# Side-chain swaps in a minibinder against an Activator of Hsp90 ATPase homologue domain

A tyrosine on one of the target's strands meets both helices of the 63-residue minibinder examined here. The target is an Activator of Hsp90 ATPase homologue 1/2-like C-terminal domain-containing protein, and its site mixes aromatic rings and methionines with polar and charged residues. Every structure and outcome below comes from computation, with nothing measured experimentally.

Target sequence: MSDLEVIAEPGRQDIVMTRTFDAPRDVVYRAMSDPELLTRWWGLDSTTTVIDRLDLRPGGSWRLVEKDRDGQEYAFHGVVHDAREPEGFTQTFEFEGMPGHVLLERHTLEELEGRTLYTSLAVFQSVEDRDGMVASGMEDGARQSMDRLEELLRTLRTQG

Starting binder: MSRRSRRYWWRRREEALRELSELMKALREYRRKKAKGEAGEFPLTEDEARYETDRLVGFVFFA

Here is the predicted structure of the unmutated complex.
């Protein structure tokens, strides 16, 4: 089982996460860029993910909505600066319930002998914002999300 | 990660989602009343509400 590694050095405004997936880059990239696949791993078992738009190319945008069992909606959106399949993409991220907290994200996929080394870089507007996210316990939620992605990737390999 | 640890974090994530739902409901109600000019204080300052919202969103949805 691959382990998620989270690096958040004191005094910096970024969080770096890495994980190796047992799938080639083109499959991992597809899982991150195809609305049908994205909805299967992003979010929780108890929520429904609706992709409003996902235009993963330079100058594109994305928006998704998580819906909980009570009908409460949590919407996120961003703009895409760069996307080079299957190498990765750069985009912004903002939770619409608390506007103004925009992150810059870079997602990178490296080929490793048929497997993929995934690196996520999130850059916050301040050290305080970054520290707040780390203190939230985000590592455990991120690990759960990456575990869901790994399970999806395993399913795609057996179907394929 | 052990089986006990995975079950614990599943429970924590669901609890955080419920807390976030309650916070968002309370914020919507407060904002609605404020827009109508009705007196009232929200139990958190704007900065505190932002911090709590970011904390819960980060725990539940950051990936």

Each step makes one swap in the best design so far and is judged against that design.

1. Arg50→Tyr changes a residue on the binder's second helix that lies against target Met98 and His101 and hydrogen-bonds to the histidine. In silico the variant performs about the same, so arginine stays. Tyrosine keeps those contacts and adds a hydrogen bond to target Asp129, while binder Asp54 loses its bond to His101. The gain and loss may cancel.

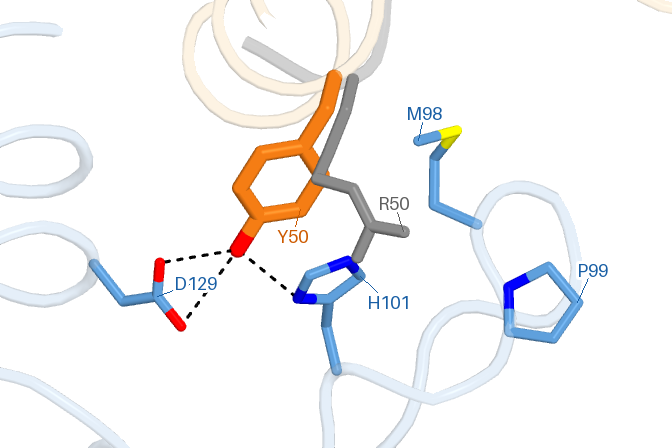
Arg50→Tyr, with the old side chain in gray, the new one in orange, and target Met98, His101 and Asp129 in blue. Dashes in these pictures mark polar contacts in a single prediction; only those that persist from model to model count as bonds in the text.

2. On the binder's first helix, Ser21→Leu enlarges a side chain that only grazes target Asp68, Gln72 and Tyr74. This swap underperforms in silico and is dropped. The variant cannot be placed reliably on the target, but one plausible reading is that there is little spare room here.

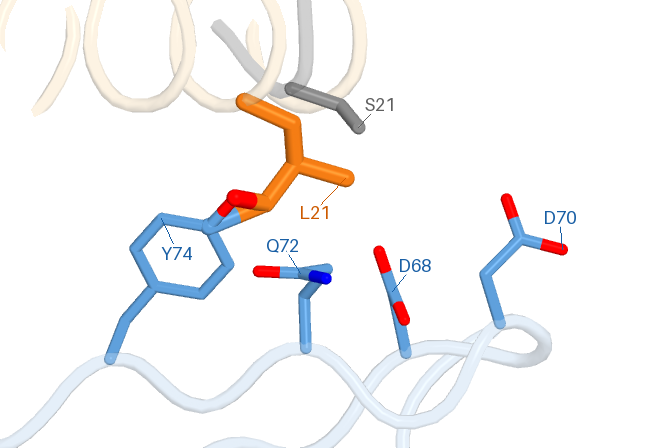
Ser21→Leu beside target Asp68, Gln72 and Tyr74.

3. Phe61→Tyr adds a hydroxyl to a ring on the binder's second helix that nestles among target Trp42, Leu44, Glu66, Tyr74 and Phe76. The result underperforms in silico, and phenylalanine remains. No dependable bound structure emerges. Burying a hydroxyl costs its contact with water, which this largely aromatic pocket may not repay.

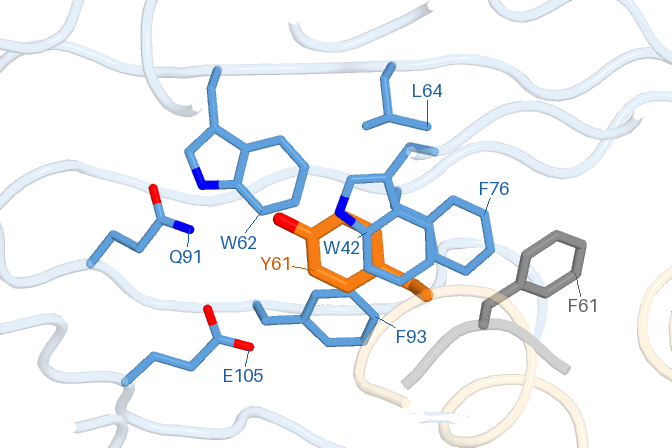
Phe61→Tyr among target Trp42, Phe76, Phe93 and Glu105.

4. Arg13→Asp reverses a charge on the first helix, where arginine rests against target Leu44, Gly141 and Gln144 and hydrogen-bonds to Gln144 and Ser145. Aspartate underperforms in silico and is set aside. Its contacts are uncertain, though it is probably too short to replace arginine, and its carboxylate cannot donate hydrogen bonds.

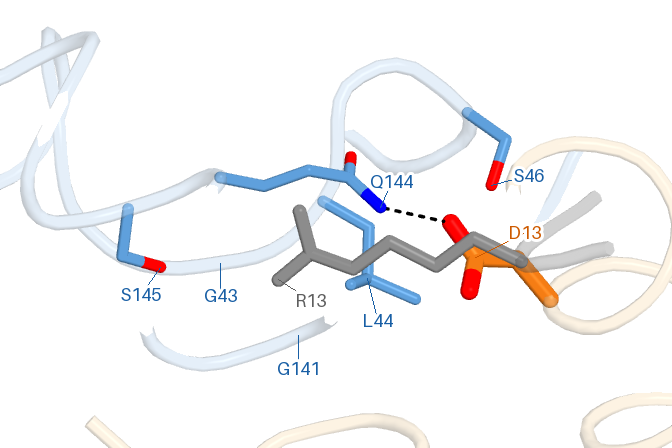
Arg13→Asp with target Leu44, Gly141, Gln144 and Ser145.

5. Trp9→Val puts a small branched side chain in place of a large first-helix ring that leans on target Asp140. The variant outperforms the start in silico and becomes the best design so far. Valine touches both Asp140 and Gln144, and binder Arg13 gains a hydrogen bond to the backbone of target Gly141, although binder Met24 loses contact with target Gly97. Less bulk may let this stretch of helix settle more closely.

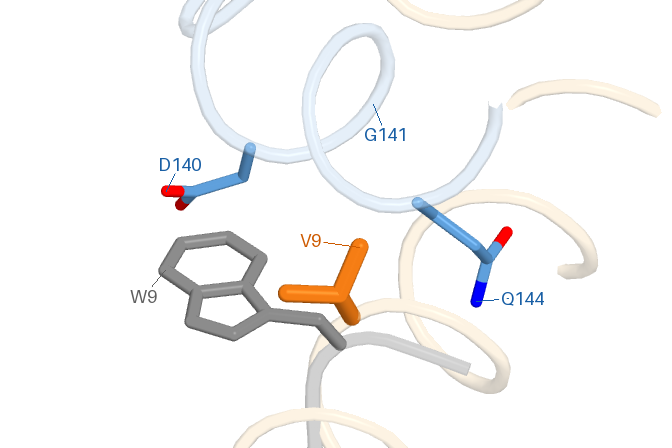
Trp9→Val next to target Asp140, Gly141 and Gln144.

6. Leu20→Phe introduces a ring where the binder's first helix presses on target Tyr74. It underperforms by a wide margin in silico, so leucine is retained. The modelling settles on no trustworthy arrangement. Two aromatic rings can pair well, but the rigid phenylalanine may not fit the space that leucine fills.

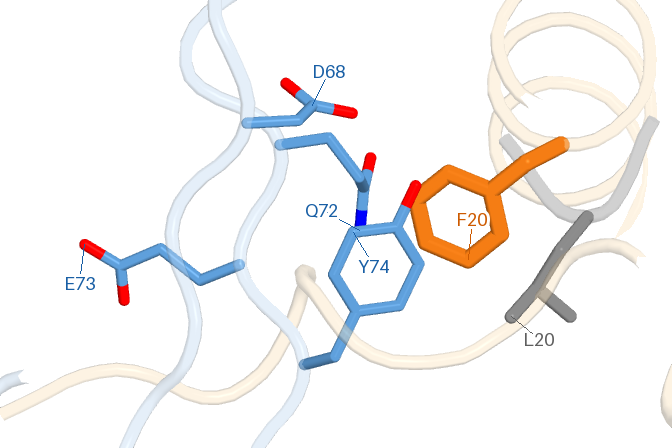
Leu20→Phe, overlaid on the earlier design's pose, near target Asp68, Gln72 and Tyr74.

7. One helical turn away, Leu17→Thr alters another binder leucine in contact with target Tyr74. In silico this underperforms badly and is discarded. The new contacts cannot be read with confidence. Threonine is shorter, more polar and less suited to a helix, so it probably covers the tyrosine poorly.

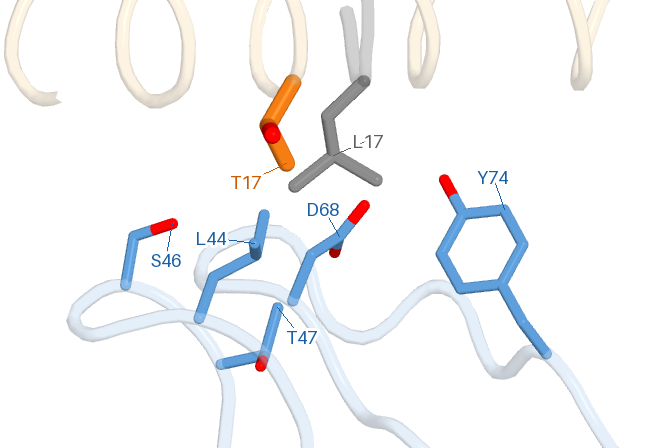
Leu17→Thr, overlaid on the earlier design's pose, near target Leu44, Thr47 and Tyr74.

8. Ser21→Ile returns to the binder serine at the fringe of target Asp68, Gln72 and Tyr74. The swap underperforms heavily in silico, leaving serine in place. As with leucine, no convincing complex is predicted. Both results suggest that a lightly touching residue need not mark a cavity waiting for hydrophobic bulk.

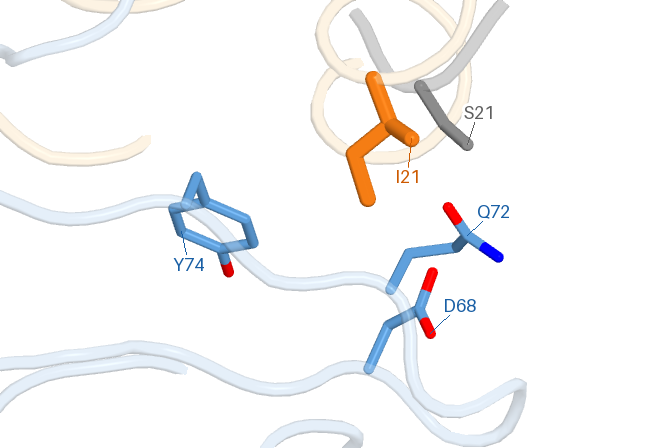
Ser21→Ile beside target Asp68, Gln72 and Tyr74.

9. Asp54→Val removes a charge from the second helix, where aspartate touches and hydrogen-bonds to target His101. Valine underperforms in silico and is not kept. It contacts target Met98 and Met133 instead of the histidine, and this modest nonpolar packing may be too little to pay for the lost bond.

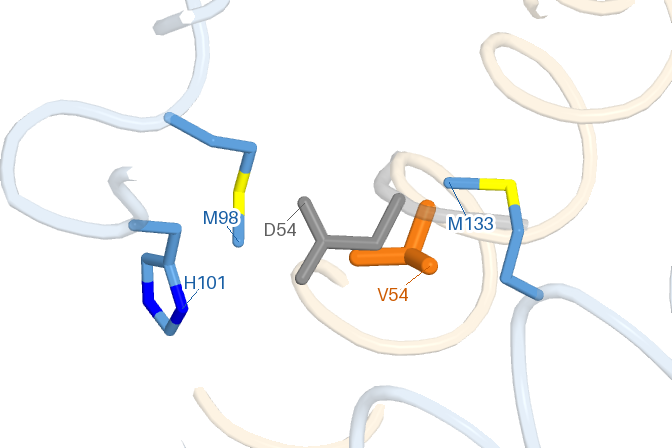
Asp54→Val with target Met98, His101 and Met133.

10. Phe61→Leu takes away the binder ring that, in the best design so far, sits against target Glu66, Tyr74 and Phe76. The variant underperforms severely in silico and is dropped. Its position on the target is unresolved. Hydrophobicity alone seems insufficient, perhaps because the pocket needs a broad, flat surface.

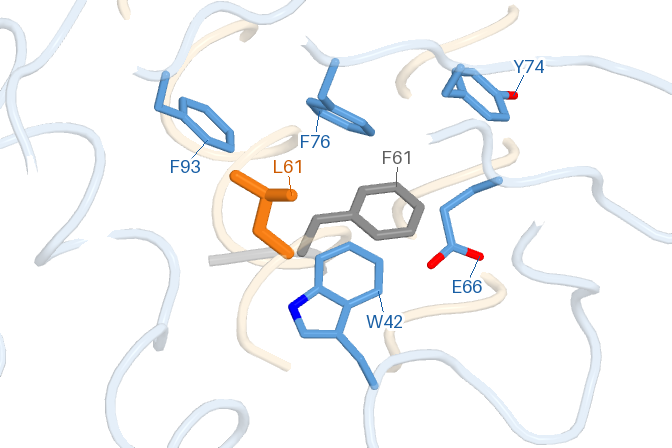
Phe61→Leu among target Trp42, Glu66, Tyr74 and Phe76.

11. Phe61→Arg places a positive charge at the same binder position, next to target Glu66, Tyr74 and Phe76. Phenylalanine stays, as arginine greatly underperforms in silico. A salt bridge to Glu66 is conceivable, but no reliable structure supports one, and burying a charge among these rings is likely to be costly.

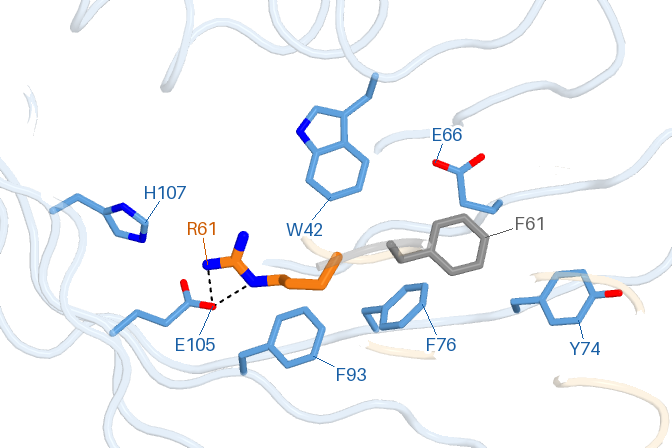
Phe61→Arg among target Glu66, Tyr74, Phe76 and Glu105.

12. Asp54→Leu replaces the binder aspartate bonded to target His101 with a nonpolar side chain. In silico it outperforms the best design so far by a large margin and is carried forward alongside Val9. Leucine reaches target Met98, Asp129, Gly132 and Met133. Binder Arg50 gains a salt bridge to Asp129, binder Tyr51 meets Gly132, and binder Met24 regains target Gly97, while binder Val57 and Phe62 lose target Phe76 and Met17, respectively. Given the valine result, removing the charge is not enough; leucine's longer reach and greater ease in a helix probably make the difference.

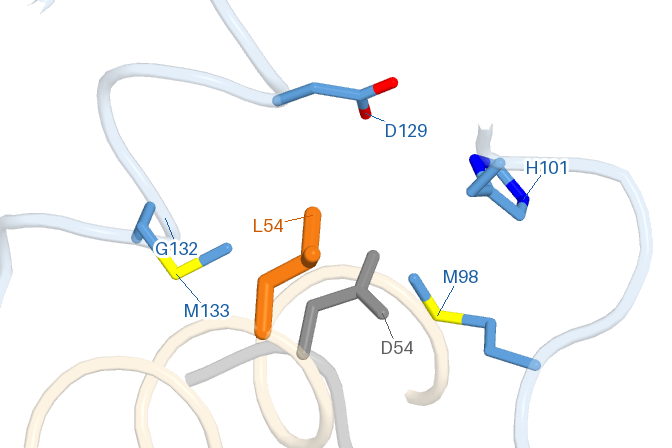
Asp54→Leu with target Met98, His101, Asp129, Gly132 and Met133.

13. Trp10→Leu trims a first-helix residue that now only brushes target Asp45 and Gln144. The smaller side chain outperforms tryptophan in silico and joins the best design so far. Leucine makes the same faint contacts. Elsewhere, binder Phe59 picks up target Gly141 and binder Arg55 loses target Ala135. These shifts do not clearly explain the gain.

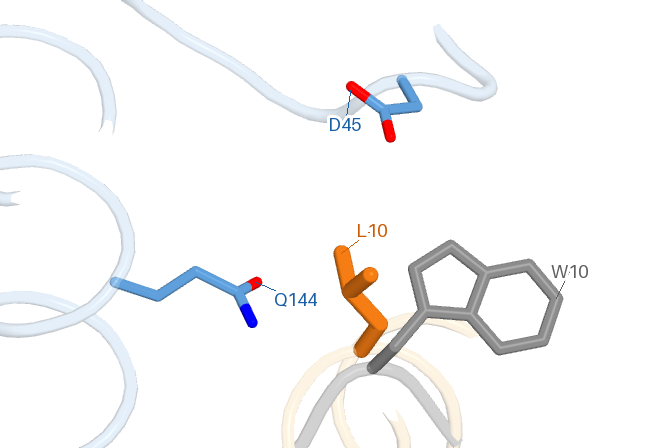
Trp10→Leu near target Asp45 and Gln144.

14. Tyr51→Arg exchanges a second-helix ring lying over target Gly132 and Ala135 for a flexible, charged chain. This step underperforms in silico, so tyrosine is kept. Arginine forms a salt bridge with target Glu128, but binder Arg55 loses its hydrogen bond to target Ser136, and binder Phe59 and Phe62 lose contact with target Ser136 and Phe93, respectively. The new charge pair apparently fails to make up for the looser fit.

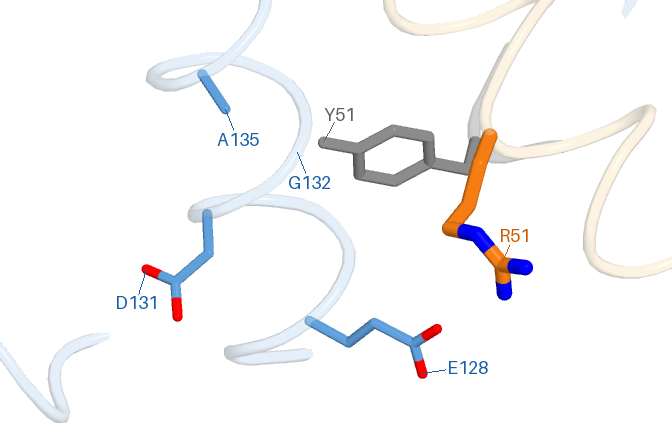
Tyr51→Arg beside target Glu128, Gly132 and Ala135.

15. Leu17→Glu puts an acid where the binder's leucine meets target Tyr74. Glutamate underperforms sharply in silico and is rejected. No bound arrangement is predicted with confidence. Together with threonine, it suggests that this position needs a sizeable nonpolar side chain, and nearby target Asp68 may also repel the charge.

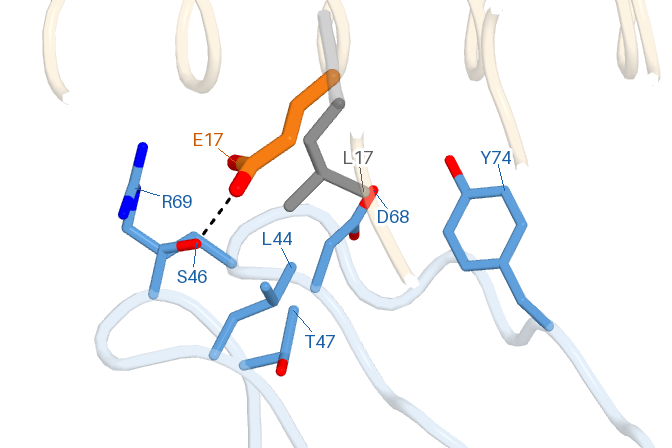
Leu17→Glu near target Leu44, Asp68 and Tyr74.

16. Glu14→Ser shortens a first-helix residue that touches and hydrogen-bonds to Ser46 in a target loop. The variant underperforms in silico, and glutamate remains. Serine makes no consistent contact with the target, while binder Arg55 and Phe59 lose their packing against target Ser136 and Gly141, respectively. Serine can form hydrogen bonds, but it probably cannot span this gap.

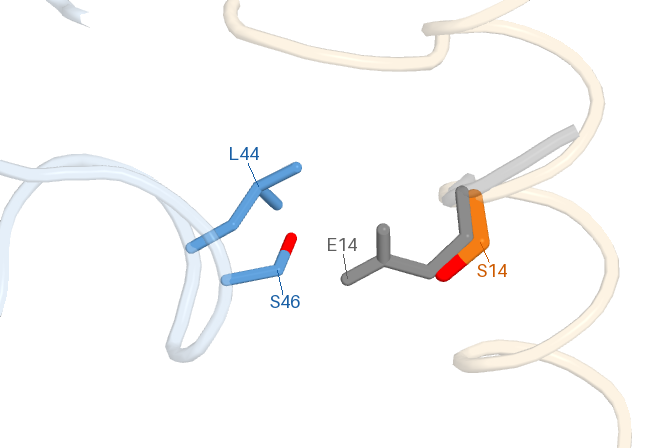
Glu14→Ser with target Leu44 and Ser46.

The best design overall is the one from step 13, carrying Trp9→Val, Trp10→Leu and Asp54→Leu. It far outperforms the start in silico, and its interface is predicted with confidence.

Final binder: MSRRSRRYVLRRREEALRELSELMKALREYRRKKAKGEAGEFPLTEDEARYETLRLVGFVFFA

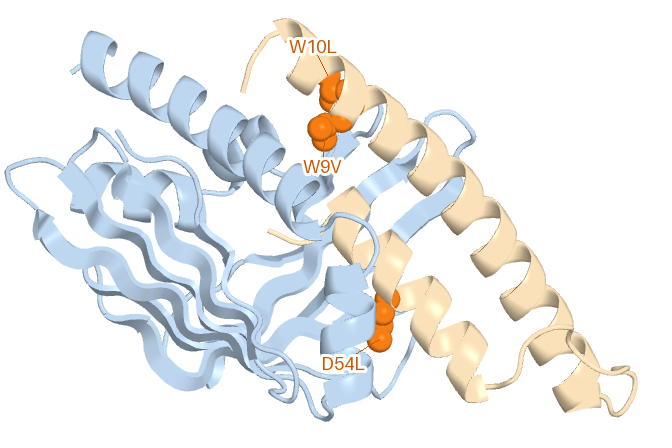
The final complex, with the target in pale blue, the binder in pale orange, and the side chains that differ from the start as orange spheres.

The predictions favor a binder that surrounds target Tyr74 with closely fitting nonpolar side chains: leucines at binder positions 17 and 20 and phenylalanine at 61. At position 54 they favor leucine over valine or aspartate, reaching across target Met98 and Met133, with binder Tyr51 lying on the adjacent target helix. Binder Met24, Val57, Phe59 and Phe62 extend the modelled packing, though no swap tests them.

Around this core, the predictions favor long polar side chains, with binder Arg13 bonding to target Gly141, Gln144 and Ser145, and binder Glu14 reaching target Ser46. They prefer valine at binder position 9 and leucine at 10 to tryptophan, and accept either arginine or tyrosine at 50 in the starting design. They argue against hydrophobic bulk at 21, a ring at 20, polar residues at 17, shortening 13 or 14, trading the ring at 51 for a salt bridge, and any of the tested departures from phenylalanine at 61.